Side-chain requirements for a minibinder against an RIIa domain-containing protein

A helical surface that mixes aliphatic and charged side chains poses a double problem: a binder must cover the nonpolar groups without stranding the charges beside them. The RIIa domain-containing protein of Rhodosorus marinus presents such a site, approached here with a 91-residue helical minibinder. Every structure and outcome described comes from computation, with no experimental measurement of binding.

Target sequence: MEEASAEEDLISEVEAVLRELTKECLRTQPKDMPGFCRSFLAPGSSGSEPDPVRPGLKQRPDDWLEFSTELEQTLKDLTKACLLEKPRDVRNFCYSYFQRRIGNK

Starting binder sequence: SFLRYLKIEARKALREIYEVVQELASSSESEEEKEDLEELLDLLLDYYFFVLGQYIFIQENGDESEEYIRRFRKKAKKFQKKISKIEKKLQ

This is the structural model for those sequences.
Amino acid sequence: MEEASAEEDLISEVEAVLRELTKECLRTQPKDMPGFCRSFLAPGSSGSEPDPVRPGLKQRPDDWLEFSTELEQTLKDLTKACLLEKPRDVRNFCYSYFQRRIGNK
Amino acid sequence: SFLRYLKIEARKALREIYEVVQELASSSESEEEKEDLEELLDLLLDYYFFVLGQYIFIQENGDESEEYIRRFRKKAKKFQKKISKIEKKLQ
């Protein structure tokens, strides 16, 4: 397909944003998933940050299943939205996506 | 390397997801075909994030043992069988 360049650019940008977002969500394991994702994607927010302080075994909530289920669903929904809307600026689109979800509760 | 393989595999899965999303958005398929496409999309998304998660894990920890690779390939094969089954129904 001679139009593969535009599709490749979209797919590449989506992959990059999703990879960084997924990595940071796995590191942080936020309780407020949409709030964290919006904050991470906010303009001027980027680059590597030190790992958050992990809870000790005795202090760690046993919420892995709940966290991983929410993360998976969030990322699936975001991915579908990105590939349907084909935004020029995927990072900004994702930021707006989470901002709308927080505004709607 | 296995890390490079995972990166390439994730990219291929995301391209397939893109194609299914376009088909769902622009197609006036039957309800049965739409249901199959939705199931395919969910499986491809499951597979993509499985591969991406493994890529991130290995990148952060450097574990490329033969046992780990074999376990990955076994689970990946199960995904591919399910995906192939639905793709054949749609053809």

Mutations are always in the binder, and each variant is compared with its parent, the best design up to that point.

The first variant changes Leu45 to Glu and Phe49 to His. In the binder's second helix, the leucine rests on target Lys76, Thr79 and Lys80, and the phenylalanine on target Leu75 and Lys76. Predicted binding is reduced, and no reliable pose emerges. Polar groups probably suit this patch poorly, since even lysine offers a hydrocarbon stem for packing.

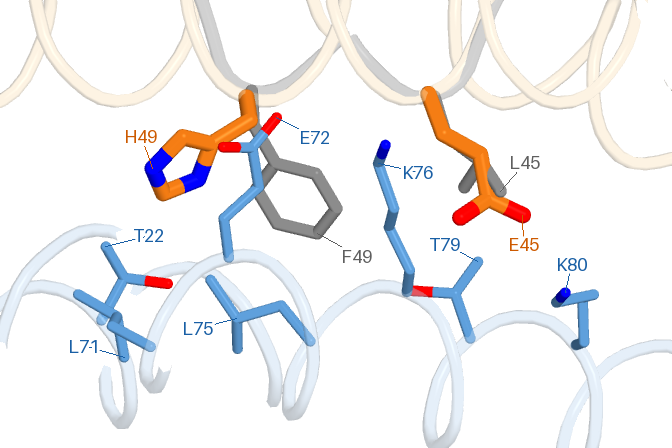
Leu45 to Glu and Phe49 to His near target Leu75, Lys76, Thr79 and Lys80, with old side chains gray, new ones orange and target residues blue. These views use one predicted model apiece and draw its polar contacts as dashes; the discussion ignores those that don't recur across predictions.

Leu41 to Phe alters a contact with target Lys80, while Phe49 to Ile replaces the ring lying on target Leu75 and Lys76. The result is a predicted loss, again with an uncertain pose. Both replacements are nonpolar, so shape seems to matter as well.

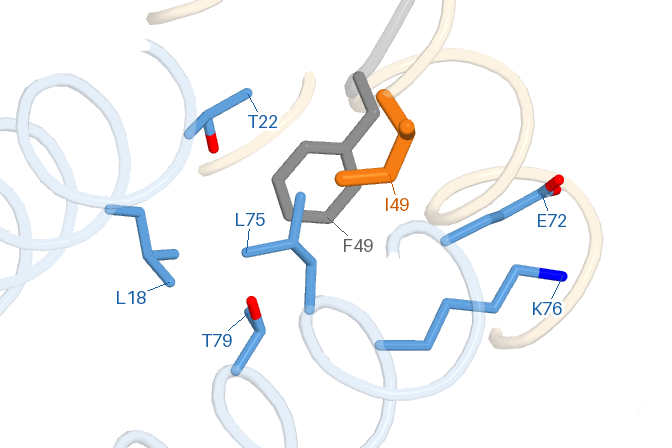
Phe49 to Ile near target Leu75 and Lys76.

Tyr18, in the first helix, spans target Glu7, Leu10, Ile11, Leu83 and Lys86. A variant combines Tyr18 to Glu with Leu45 to Ile, the latter beside target Lys76, Thr79 and Lys80. Predicted affinity is much lower, and the binder cannot be placed reliably. A carboxylate among aliphatic groups and near target Glu7 is a plausible cause, though isoleucine's branching may contribute.

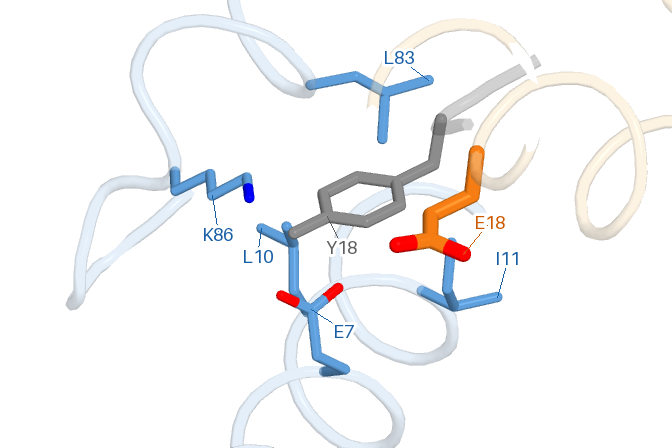
Tyr18 to Glu among target Glu7, Leu10, Ile11, Leu83 and Lys86.

Glu19 to Arg and Gly53 to Lys, in the first and second helices respectively, alter positions with no persistent target contact. Predicted binding is improved, and this variant becomes the parent. Lys53 forms a salt bridge with target Glu72, binder Ile56 gains target Leu26, and Arg19 stays unengaged. The lysine may offset repulsion between binder Asp46 and target Glu72, although its effect is not isolated.

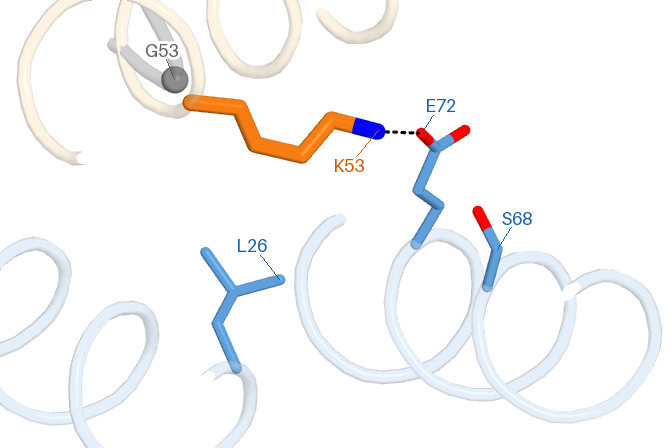
Gly53 to Lys near target Leu26, Ser68 and Glu72.

In the first helix, Leu14 lies against target Ile11 and Glu15, and Val21 against target Leu83 and Leu84. Changing Leu14 to Phe and Val21 to Asn gives a predicted loss. The ring reaches further, to target Val14, Leu18, Thr79 and Leu83, but Asn21 loses target Leu84 and binder Arg15 leaves target Ile11. Crowding by the ring or a polar amide against leucine could be responsible.

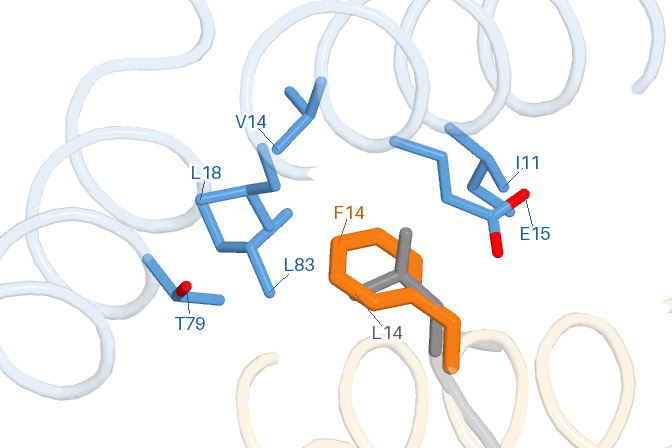
Leu14 to Phe among target Ile11, Val14, Glu15, Leu18, Thr79 and Leu83.

Arg15 to Gln changes a residue resting on target Ile11, and Glu60 to Lys one that pairs with target Arg27 from the second helix. Predicted affinity is lower. Gln15 keeps its packing, whereas Lys60 finds no lasting partner, pointing to the broken salt bridge as the likelier cost.

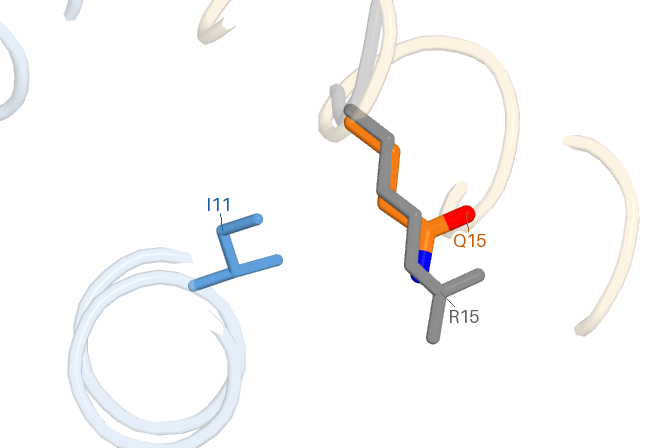
Arg15 to Gln beside target Ile11.

Tyr18 to His, at the cluster around target Ile11 and Leu83, is paired with Gln22 to Ile; the glutamine hydrogen-bonds to target Lys86 and the backbone of target Leu83. A large predicted loss follows, without a dependable pose. Isoleucine's side chain cannot make those bonds and histidine offers less nonpolar surface, so neighboring anchors may weaken together.

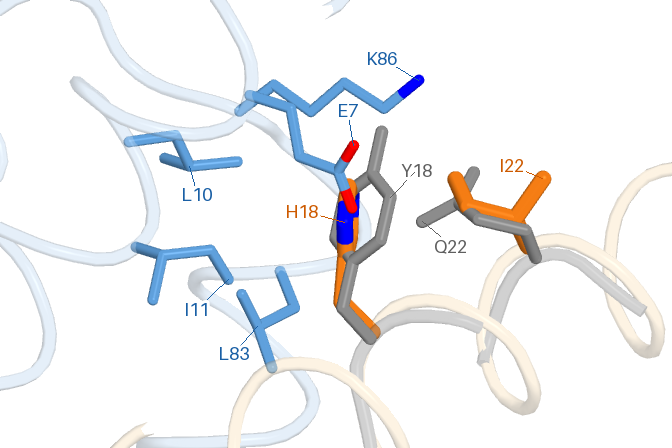
Tyr18 to His and Gln22 to Ile near target Glu7, Leu10, Ile11, Leu83 and Lys86.

Tyr18 to Leu, in the same cluster, accompanies Asp42 to Arg, whose aspartate pairs with target Lys76. Predicted binding is reduced and the pose shifts. Leu18 misses target Leu10 and Lys86, Arg42 has no stable partner, and binder Gln22 loses its hydrogen bonds. Shorter reach and reversed charge are both credible causes.

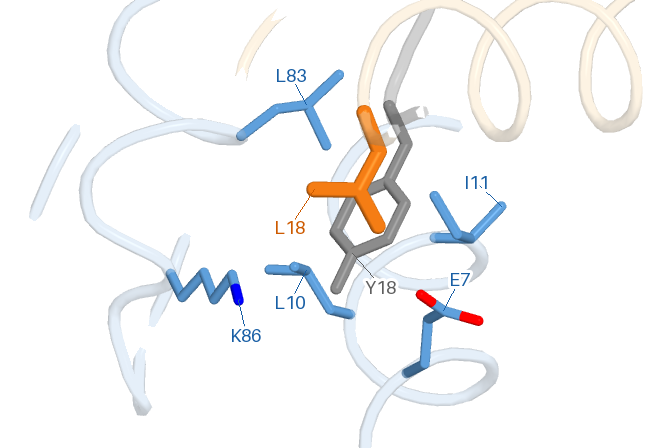
Tyr18 to Leu among target Glu7, Leu10, Ile11, Leu83 and Lys86.

Another variant joins Tyr18 to His, again beside target Ile11 and Leu83, with Glu60 to Tyr, opposite target Arg27. Predicted affinity is lower. His18 hydrogen-bonds to target Glu7 but also misses target Leu10 and Lys86, while Tyr60 only grazes target Lys23. The new bond apparently cannot repay the lost packing and ion pair.

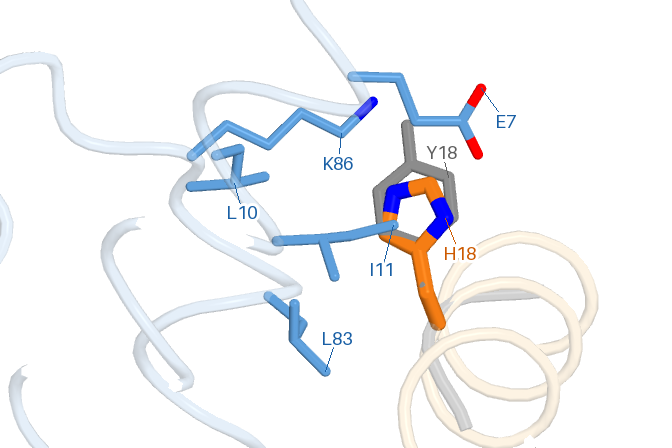
Tyr18 to His among target Glu7, Leu10, Ile11, Leu83 and Lys86.

Early in the first helix, Leu3 has no regular target contact and Lys7 sits near the like-charged target Arg19. Leu3 to Met with Lys7 to Glu yields a predicted gain, and both are carried forward. Met3 remains unengaged, and Glu7 just brushes target Glu15 and Arg19. Relief of repulsion is the likely explanation, though the mutations are not tested apart.

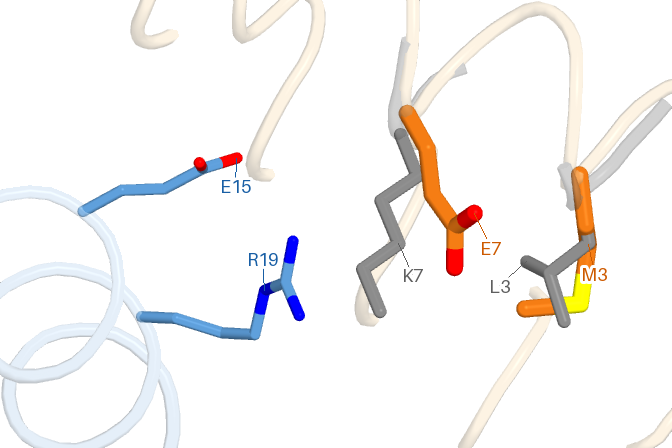
Lys7 to Glu and Leu3 to Met, shown with target Glu15 and Arg19.

Phe49 to Tyr, made alone, adds a hydroxyl to the ring that touches target Leu18, Leu75 and Lys76 in this parent. Predicted binding is reduced. Tyr49 hydrogen-bonds to target Thr79 and the backbone of target Leu75 but loses target Leu18. Together with the histidine and isoleucine variants, this suggests a preference for a wholly nonpolar ring.

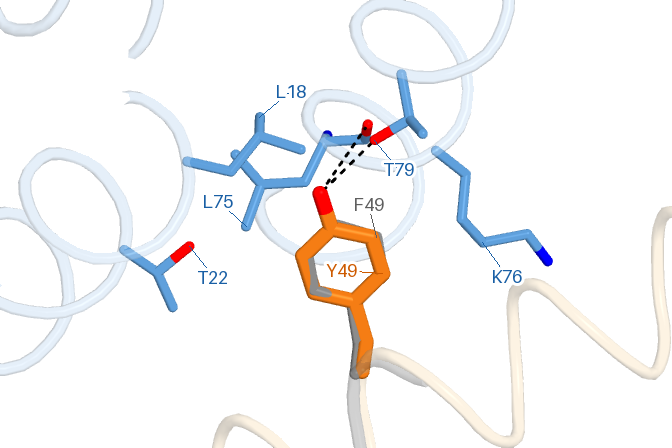
Phe49 to Tyr among target Leu18, Thr22, Leu75, Lys76 and Thr79.

Leu14 to Tyr, against target Ile11 and Glu15, is combined with Tyr55 to Phe, in the second helix against target Arg19. Predicted affinity is far lower. Tyr14 hydrogen-bonds to the target backbone, but Phe55 disengages, and binder Ile17, Tyr18 and Tyr48 lose target Leu83, Lys86 and Leu18, respectively. As with phenylalanine, a ring at position 14 may displace its neighbors, although the missing hydroxyl at 55 could also matter.

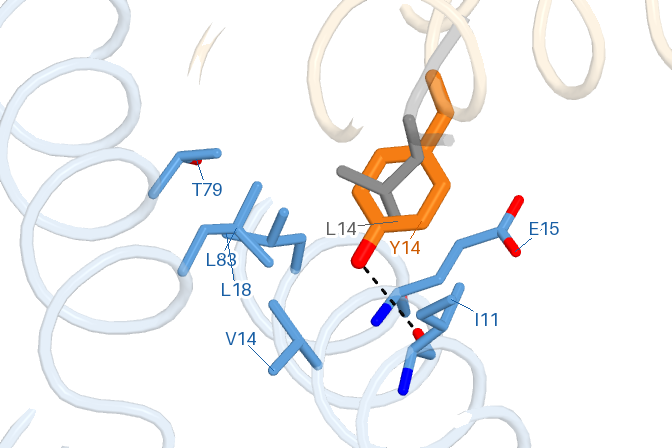
Leu14 to Tyr near target Ile11, Val14, Glu15 and Leu18.

Asn61 to Ile changes a second-helix residue without a consistent target contact. There is a predicted gain, making this variant the parent. Ile61 packs against Gln59 in a target loop; binder Lys53 gains target Phe67 and a hydrogen bond to the backbone of target Leu65, and binder Ile56 reaches target Trp64. The nonpolar side chain seems to help settle this part of the target against the binder.

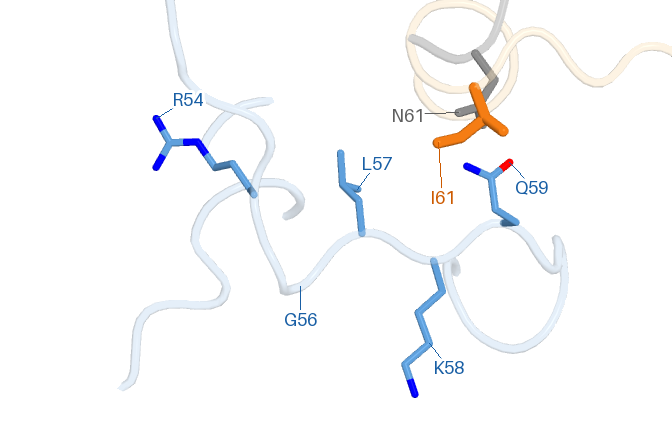
Asn61 to Ile beside target Leu57, Lys58 and Gln59.

Arg11 to Lys alters a first-helix residue that pairs with target Glu8 and Glu15, while Lys53 to Met replaces the partner of target Leu65, Phe67 and Glu72. Predicted binding is reduced. Lys11 retains target Glu8 and Ser12 but loses Glu15 and Ile11, and Met53 keeps only target Phe67. Guanidinium probably spans the acids better, and methionine cannot form a salt bridge.

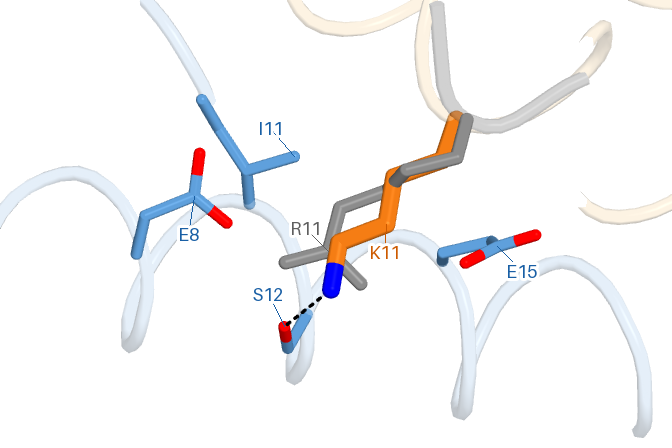
Arg11 to Lys near target Glu8, Ile11, Ser12 and Glu15.

Asp42 to Glu lengthens the partner of target Lys76, and Leu45 to Tyr enlarges the residue on target Lys76, Thr79 and Lys80. The outcome is a large predicted loss. Glu42 preserves the salt bridge; Tyr45 hydrogen-bonds to the backbone of target Lys76 but loses Lys80, and first-helix contacts with target Leu10, Ser12 and Leu83 disappear. The ring may fit poorly enough to disturb distant packing.

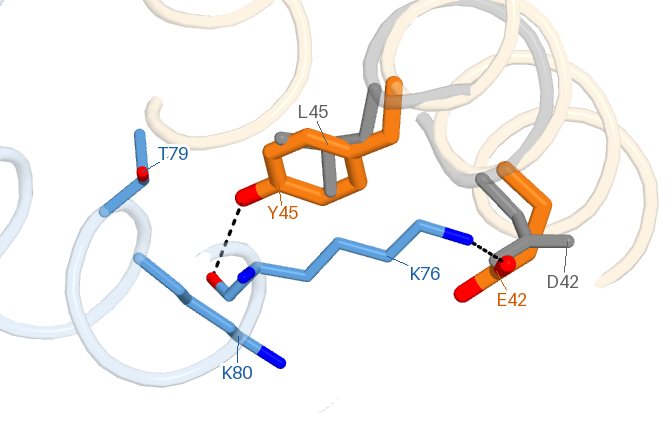
Asp42 to Glu and Leu45 to Tyr near target Lys76, Thr79 and Lys80.

Gln59 to Leu changes a residue that skims target Lys23, and Tyr68 to Arg a third-helix residue resting on target Pro61. Predicted affinity is lower. Neither replacement holds a contact, and binder Lys53 and Ile56 lose target Leu65, Phe67 and Trp64. Packing between tyrosine and proline may help support this region.

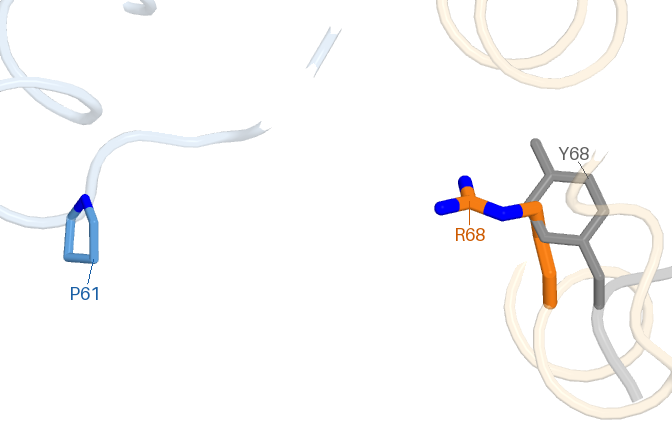
Tyr68 to Arg beside target Pro61.

Glu60 to Tyr, now alone, replaces the partner of target Arg27. A predicted loss results. Tyr60 packs on target Lys23, but binder Asp42 loses target Lys76 and binder Lys53 loses target Leu65 and Phe67. The ion pair appears more valuable than the packing, and this mutation may explain some of the earlier loss alongside His18.

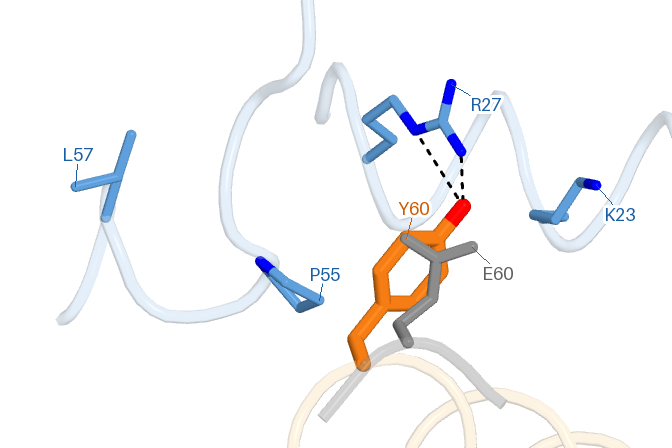
Glu60 to Tyr near target Lys23 and Arg27.

The best design overall carries Leu3 to Met, Lys7 to Glu, Glu19 to Arg, Gly53 to Lys and Asn61 to Ile. Its predicted binding is greatly improved over the start, and its interface is modelled with confidence.

Final binder sequence: SFMRYLEIEARKALREIYRVVQELASSSESEEEKEDLEELLDLLLDYYFFVLKQYIFIQEIGDESEEYIRRFRKKAKKFQKKISKIEKKLQ

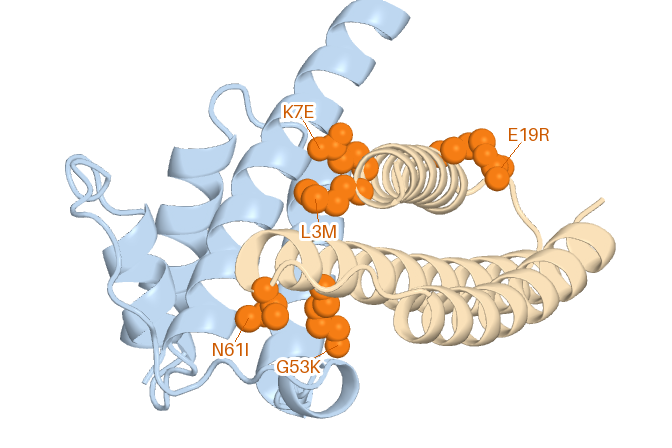
The final complex, with the target pale blue, the binder pale orange and side chains that differ from the start as orange spheres.

The predictions favor a closely fitted, largely nonpolar core on the binder: leucine at 14 and 45, tyrosine at 18 and phenylalanine at 49, with Val21 and the hydrogen-bonding Gln22 beside target Leu83. Around it they favor complementary charges, with binder Arg11 facing target Glu8 and Glu15, Asp42 facing Lys76, Lys53 facing Glu72 and Glu60 facing Arg27. Binder Ile61 and Tyr68 extend packing to target Gln59 and Pro61. They disfavor like charge near target Arg19 or Arg27, rings at 14 or 45, and core hydrogen bonds gained at the expense of packing. The evidence is most direct at positions 49, 60 and 61, which are mutated singly; the other preferences rest on paired changes.